Researcher: Our target is L-2,4-diaminobutyric acid acetyltransferase from Rhodospirillales: MFDLVRDTGSLDVNSPYAYLMMGHWFADSSVVAERDGDIVGFIVGFVPPRQPDTVFVWQVGVAPSEKGRGLGKKMIDALLDLPGPQGRRPRYLEATVTPSNTASEMLFRGTAKRHEASIRISELFPGDWFPVSQGGGDAHEPERLFRIGPLASAS

The starting design is a 71-residue minibinder: DDLRIMELRPYDPDNPDLSWVKPAPPPADDPDVLFRFVVATPRGVHLVTALRDGSFRSRRLSEAERARYLQ

Here is the predicted structure of the unmutated complex.
């Protein structure tokens, strides 16, 4: 059960296969940050095929040396400057954030504020849609969709 | 400013001077490693190691080392 739950949890943010797929197919919706010759951060994202004006942020990585230095918001702003499949900057930014992930929540709420954009929060994946680990008891947190936009033009 | 933020592309041997990413095999004997990528920027080529606790590390590759990952 334990190993099978981890393997079938390929939708888990820790799935190696998901990272390999995203790096292979969706690198164009991703950014990397380098400071003084070191990789210090990254964002992995994608543009949903049925929402070509939207970039969805799947993973944000920030090195410990960069904590509290605003790298996450700088990387999001850089991501929003990339043209999507239609050759235009995104009009919407999306991410899923669990209730306990207050750092990500603050990052995306701060992004909406800086871009003078509306933010809408809804439950996308209820917690009971996730497999229950060994013996039951601990429910997975729901994934709430943060949808930010329309994004204002910046000059 | 010493910070650079760049878009990534899949590795393309015909355009090796662009920023790119390529998957790398994980080490056989370290269960804490979730995955590894090779990431290139104009300043160098790096092996990035993502750990199961959500953190990551990077190490700069020499020219000899990076040849091993680009085959």
């Amino acid at each position: 059960m334990f190993d099978l739950v981890r393997d079938t949890g390929s939708l888990d943010v820790n799935s190696p296969y998901a990272y390999l797929m995203m790096g292979h197919w969706f690198a164009d919706s991703s950014v990397v940050a380098e400071r003084d010759g070191d990789i210090v951060g990254f964002i992995v994202g994608f543009v949903p095929p049925r929402q070509p004006d939207t970039v969805f942020v799947w993973q944000v990585g920030v090195a410990p040396s960069e904590k509290g230095r605003g790298l996450g918001k700088k990387m999001i702003d850089a991501l929003l400057d990339l043209p999507g499949p239609q050759g235009r900057r995104p009009r919407y930014l999306e991410a899923t954030v669990t209730p306990s992930n207050t750092a990500s929540e603050m990052l995306f709420r701060g992004t909406a504020k800086r871009h003078e954009a509306s933010i809408r929060i809804s439950e996308l994946f209820p917690g009971d849609w996730f497999p229950v680990s060994q013996g039951g008891g601990d429910a997975h947190e729901p994934e709430r969709l943060f949808r930010i936009g329309p994004l204002a033009s910046a000059s | 400013d010493d910070l650079r933020i760049m878009e990534l592309r899949p590795y393309d041997p015909d355009n090796p001077d662009l920023s790119w990413v390529k998957p790398a095999p994980p080490p056989a004997d370290d269960p804490d490693v979730l995955f590894r990528f090779v990431v290139a920027t104009p300043r160098g080529v790096h092996l990035v190691t993502a750990l199961r606790d959500g953190s990551f590390r990077s190490r700069r590759l020499s020219e000899a080392e990076r040849a091993r990952y680009l085959q």

How does it sit?

Modeller: Its first strand pairs with the target's strand at Val32 and Glu34. Other binder strands cover the target's helix around Tyr19 and its stretch from Ile39 to Phe42. All structures and binding effects here are inferred by computation, not observed.

Researcher: The first trial is p.Ser58Met, in the binder's fifth strand, where serine touches the target's Ile39. How would it change engagement?

Modeller: It is predicted to weaken engagement. Methionine also reaches the target's Val40 and Phe42, so the contacts don't explain the loss. We keep the starting design as the template for further mutations.

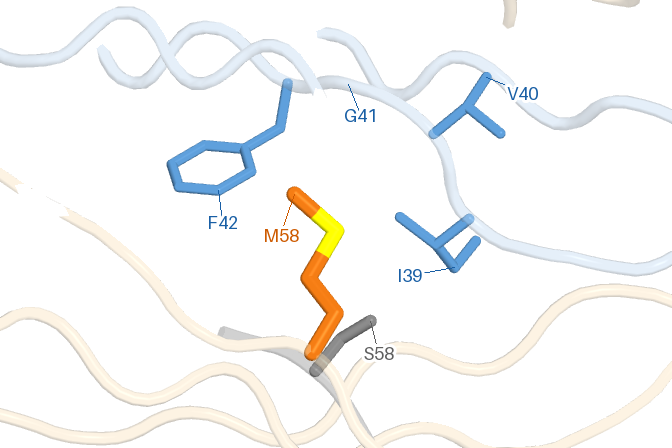
p.Ser58Met beside target Ile39 to Phe42, with the old binder laid onto the new pose, the old side chain gray, the new orange and target residues blue. In every panel, a dashed line is a polar contact in that particular model; the text follows the consensus of the predictions, so the two can differ.

Researcher: What happens with p.Asp1Glu/p.Phe35Trp/p.Thr41His? Asp1 grazes the target's Arg35, Phe35 rests against its Tyr19, and Thr41 hydrogen-bonds to its Glu34.

Modeller: Predicted binding gets weaker, and the variant cannot be placed reliably. Larger rings might crowd either strand position, but the mutations can't be judged separately.

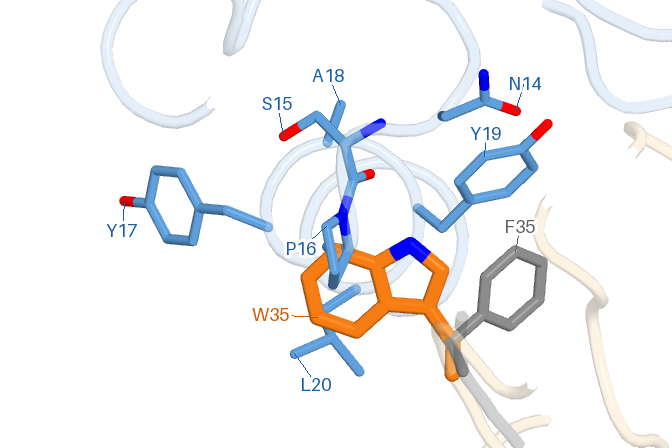
p.Phe35Trp near target Asn14 to Leu20, with the variant laid onto the earlier pose.

Researcher: Does p.Asp2Arg/p.Met6Phe/p.Leu34Ala help, or is it a liability? Asp2 bonds with the target's Arg35 and Asp36 backbone, Met6 pairs with its Val32 backbone, and Leu34 touches its Pro16 and Tyr19.

Modeller: Neither; the prediction is neutral. Arg2 loses those bonds and Ala34 hardly reaches the target, while Phe6 adds side-chain contact with target Val32 and Glu34. Gains and losses may cancel. The template stays.

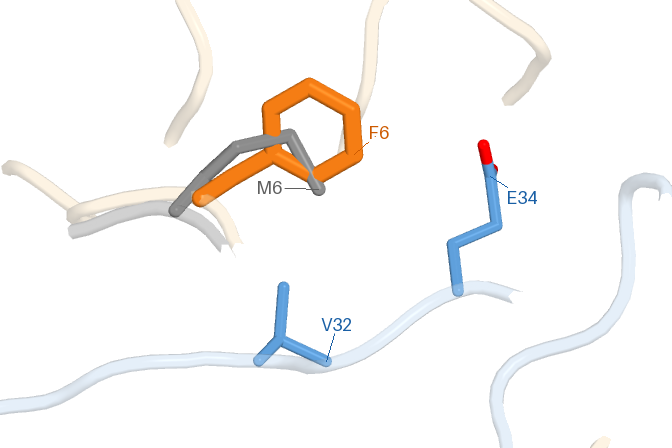
p.Met6Phe beside target Val32 and Glu34.

Researcher: Arg60, in the binder's fifth strand, has no lasting target contact. Would binding be better or worse after p.Arg60Tyr?

Modeller: It is expected to be similar. Tyrosine hydrogen-bonds to the target's Gly37 backbone, but a bond at the rim may merely replace one to water. We keep arginine.

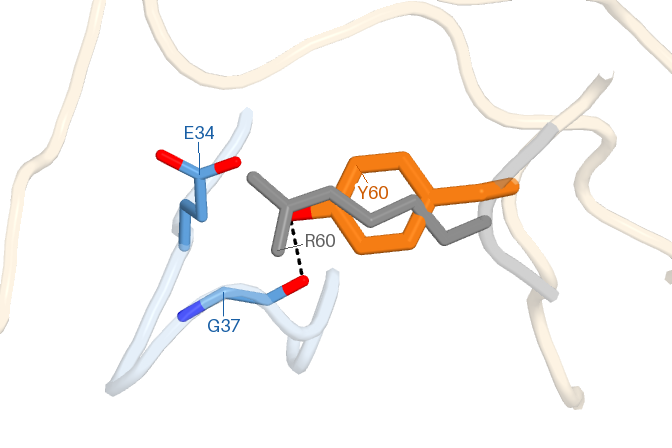
p.Arg60Tyr near target Glu34 and Gly37.

Researcher: Would swapping the template for p.Leu34His improve our hit? That third-strand leucine lies against the target's Pro16 and Tyr19.

Modeller: No, it is modelled as a lateral change, so leucine stays. Histidine instead meets the target's Asn14 and hydrogen-bonds to its backbone, apparently an even trade for the hydrophobic contact.

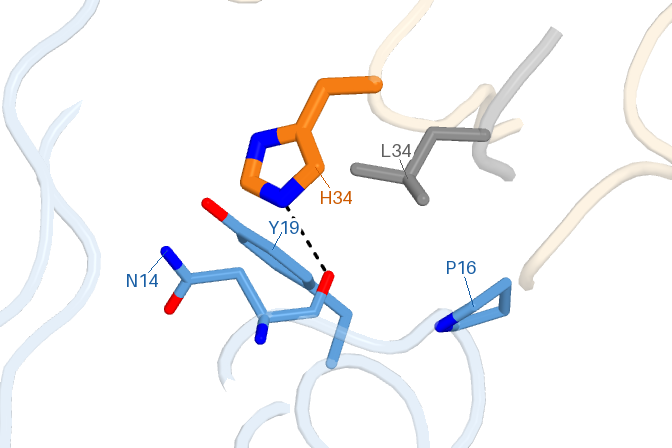
p.Leu34His with target Asn14, Pro16 and Tyr19.

Researcher: Predict the effect of p.Ile5Phe on complex formation. Ile5 nestles between the target's strand, at Val31 and Ala33, and its helix, at Lys74, Met75 and Ala78.

Modeller: Complex formation is predicted to be about the same. Phenylalanine adds the target's Leu71, but binder Leu8 loses a backbone hydrogen bond and binder Val39 leaves target Val32. The groove seems to take the ring at a cost nearby, and isoleucine stays.

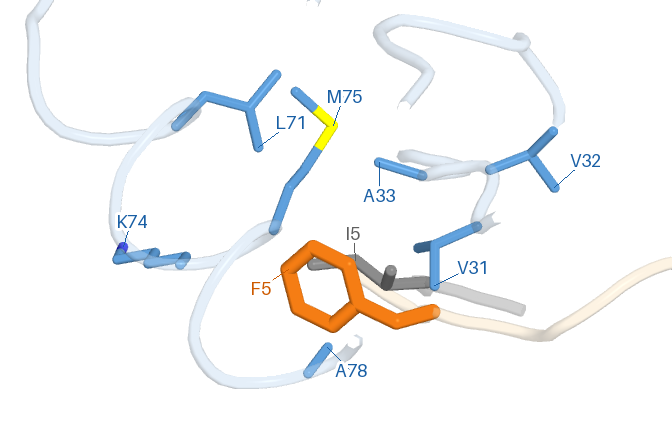
p.Ile5Phe among target Val31, Ala33, Leu71, Lys74, Met75 and Ala78.

Researcher: How would p.Met6Arg change engagement? Met6 holds the target's Val32 through its backbone.

Modeller: Computed engagement is essentially unchanged, and the mutation is set aside. Arginine keeps that bond and adds a salt bridge to the target's Glu34. Such pairs often gain little when exposed, since water already stabilises both charges.

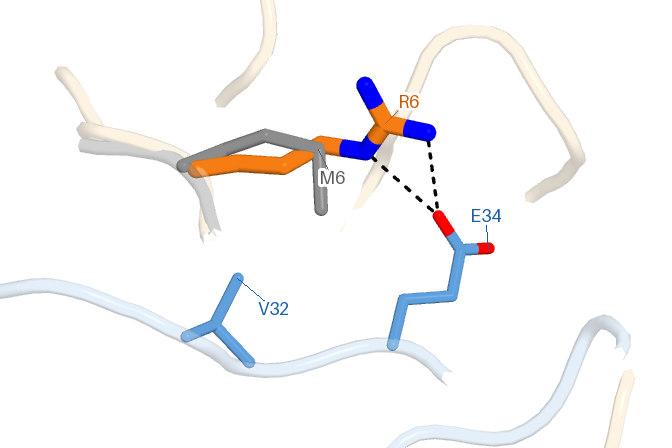
p.Met6Arg beside target Val32 and Glu34.

Researcher: What happens with p.Leu8His/p.Phe56Tyr/p.Arg60Asn? Leu8 bonds to the target's Ser30 backbone and touches its Val31 and Val32. Phe56 sits between target Ile39 to Phe42 and Gly61 to Ala63. Arg60 has no regular partner.

Modeller: Predicted binding gets much weaker, with no dependable placement. Polar groups arriving at two hydrophobic contacts could be responsible, though no mutation is isolated.

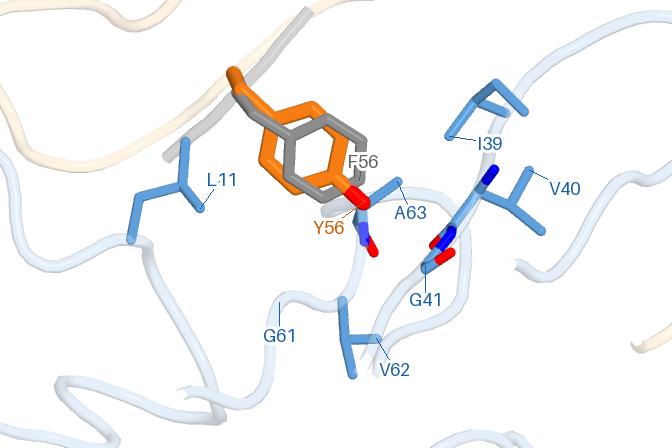
p.Phe56Tyr near target Ile39 to Gly41 and Gly61 to Ala63.

Researcher: Is p.Phe37Ala/p.Val39Glu/p.Arg43Met a help or a liability? Phe37 covers the target's Tyr19, Leu20 and Gly23, Val39 touches its Val32, and Arg43 lies against its Glu34.

Modeller: A large predicted liability, and again the binder's position is uncertain. Together the mutations remove an aromatic ring, put a charge at a hydrophobic contact and take a positive charge from beside the target's Glu34. Any of these could matter.

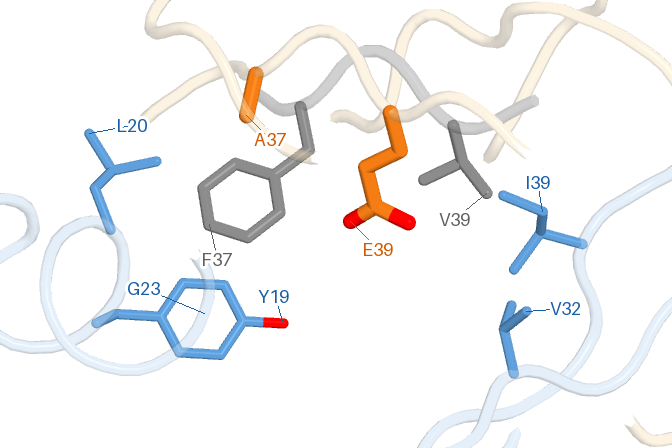
p.Val39Glu and p.Phe37Ala with target Tyr19, Leu20, Gly23, Val32 and Ile39.

Researcher: Arg4, in the binder's first strand, pairs with the target's Glu34 backbone. Better or worse after p.Arg4Glu?

Modeller: Neither; predicted binding is similar, and we keep arginine. The backbone bond survives the charge reversal, suggesting that the main chain does the work here.

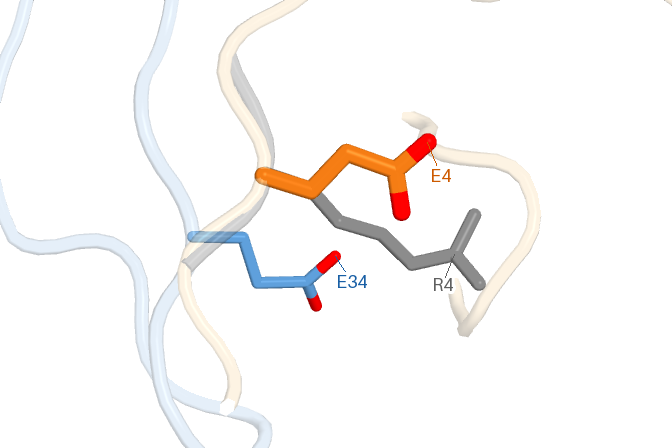
p.Arg4Glu beside target Glu34.

Researcher: Would p.Asp1Met/p.Phe35Leu/p.Phe56Tyr improve on the template? Asp1 brushes the target's Arg35, Phe35 meets its Tyr19, and Phe56 fills the pocket between its Ile39 and Ala63.

Modeller: No, it is a predicted setback. Met1 stays peripheral and Leu35 touches target Pro16, Tyr19 and Leu20, but Tyr56 retains only target Phe42. Its hydroxyl may not suit the pocket, although the other mutations could contribute.

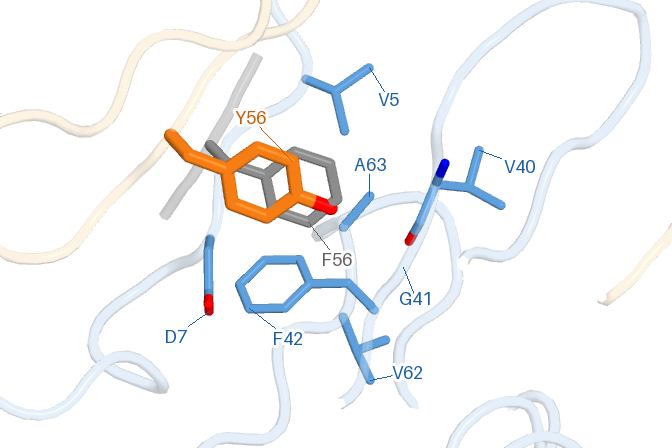
p.Phe56Tyr near target Val40, Gly41, Phe42, Val62 and Ala63.

Researcher: Predict the effect of p.Arg9Lys. This loop arginine only skims the target's Ala27 and Asp28.

Modeller: Complex formation is expected to be largely unaffected. Lysine keeps the charge and the same faint contact, which probably explains it. We still have the starting template.

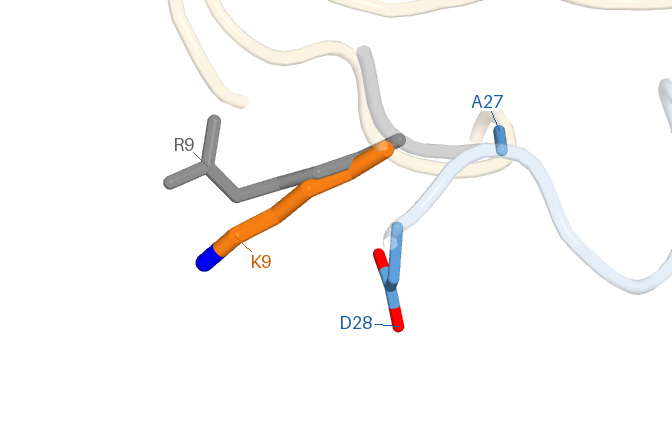
p.Arg9Lys near target Ala27 and Asp28.

Researcher: How would p.Met6Leu/p.Glu7Pro/p.Val21Leu change engagement? Met6 pairs with the target's Val32, Glu7 touches its Leu82, and Val21 just reaches its Gly23 and Ala27.

Modeller: It is predicted to strengthen engagement, and this becomes the template. Leu6 and Pro7 keep their partners, while Leu21 settles against target Gly23 and Ala27. Binder Pro10 and Pro23 also pick up target Asp28 and His24, respectively. Closer packing or a proline-stiffened backbone might help, but the credit can't be divided.

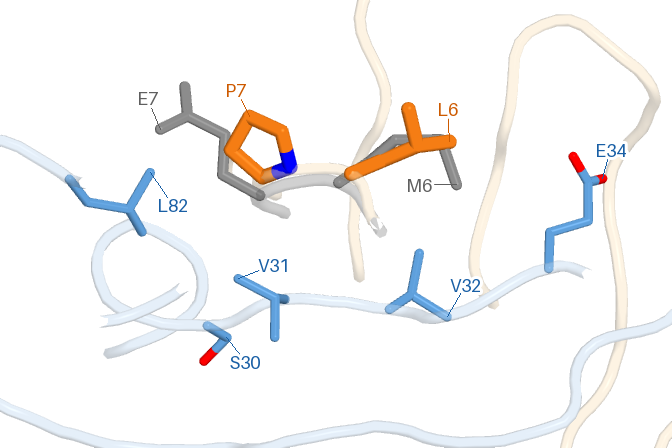
p.Met6Leu and p.Glu7Pro along target Ser30 to Val32, Glu34 and Leu82.

Researcher: What happens if we go with p.Pro23Phe? That second-strand proline now touches the target's Leu20, Gly23 and His24.

Modeller: Predicted binding improves, making this the template. Phenylalanine gives up His24 but reaches the target's Tyr19, Val44 and Trp58, probably filling a hydrophobic hollow beyond proline's reach. Binder Pro25 and Pro26 gain contact with target Leu20 and Pro16, although binder Leu21 leaves target Gly23.

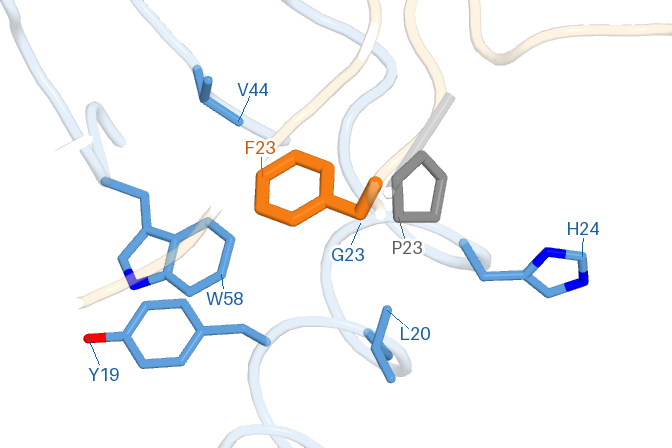
p.Pro23Phe among target Tyr19, Leu20, Gly23, His24, Val44 and Trp58.

Researcher: Does p.Phe35Trp alone help, or is it a liability? In this template, Phe35 contacts the target's Tyr19, Phe42 and Gln59.

Modeller: It is a large predicted liability, so phenylalanine stays. Tryptophan keeps those partners, but binder Pro25 and Leu34 lose the target's helix, and binder His46 loses its hydrogen bond to target Gly37. The bigger ring may push its neighbours out of place.

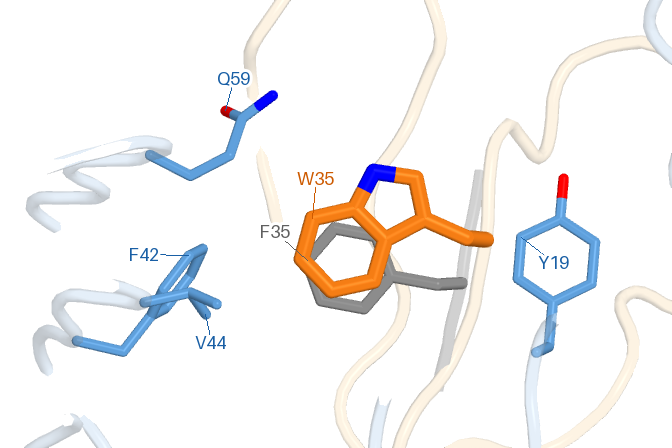
p.Phe35Trp with target Tyr19, Phe42, Val44 and Gln59.

Researcher: Would binding be better or worse after p.Phe56Val? Phe56 still spans target Ile39 to Phe42 and Gly61 to Ala63.

Modeller: Worse, according to the prediction. Valine gains a backbone hydrogen bond to the target's Val62 but loses its Ile39, Val40, Gly41 and Ala63. It is probably too short to fill the pocket, and we keep phenylalanine.

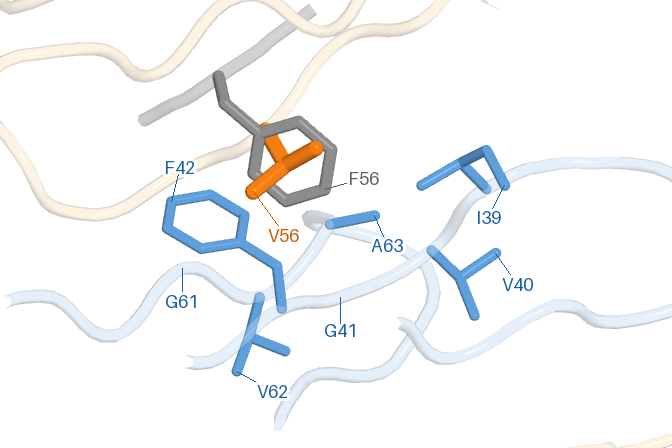
p.Phe56Val beside target Ile39 to Phe42 and Gly61 to Ala63.

Researcher: Which design is best overall?

Modeller: The one carrying p.Met6Leu/p.Glu7Pro/p.Val21Leu/p.Pro23Phe. It has a confidently modelled interface and is predicted to bind far better than the start.

Its sequence: DDLRILPLRPYDPDNPDLSWLKFAPPPADDPDVLFRFVVATPRGVHLVTALRDGSFRSRRLSEAERARYLQ

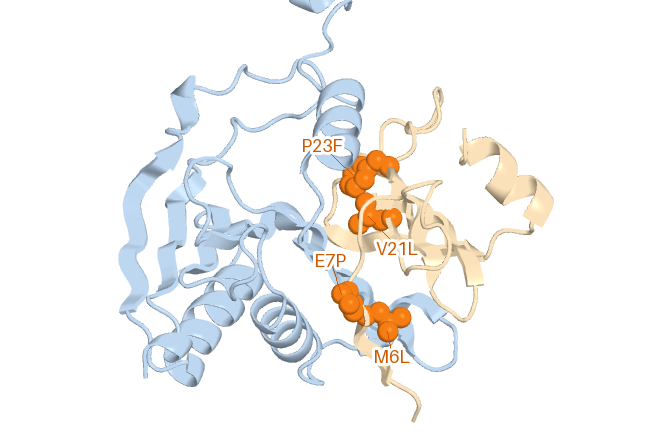
The final complex, with the target pale blue, the binder pale orange and side chains that differ from the start as orange spheres.

Researcher: What does this target want from a binder?

Modeller: The predictions favour backbone pairing through binder positions 2, 4, 6 and 8, with a hydrophobic residue at 5 in the groove beside the target's Met75. They also favour well-fitted phenylalanines: at binder position 23, reaching target Val44 and Trp58; at 35, against target Tyr19 and Phe42; and at 56, in the pocket lined by target Gly41 and Gly61. Binder Leu6, Pro7 and Leu21 are supported only as a set.

They argue against tryptophan at 35, valine at 56 and methionine at 58. Tyrosine at 56 and disrupting the hydrophobic binder residues Leu8, Phe37 and Val39 also look risky, though that evidence comes only from combined mutations. Extra polar bonds at the rim bring little predicted gain, and added contacts appear to pay only when the side chain fits its site.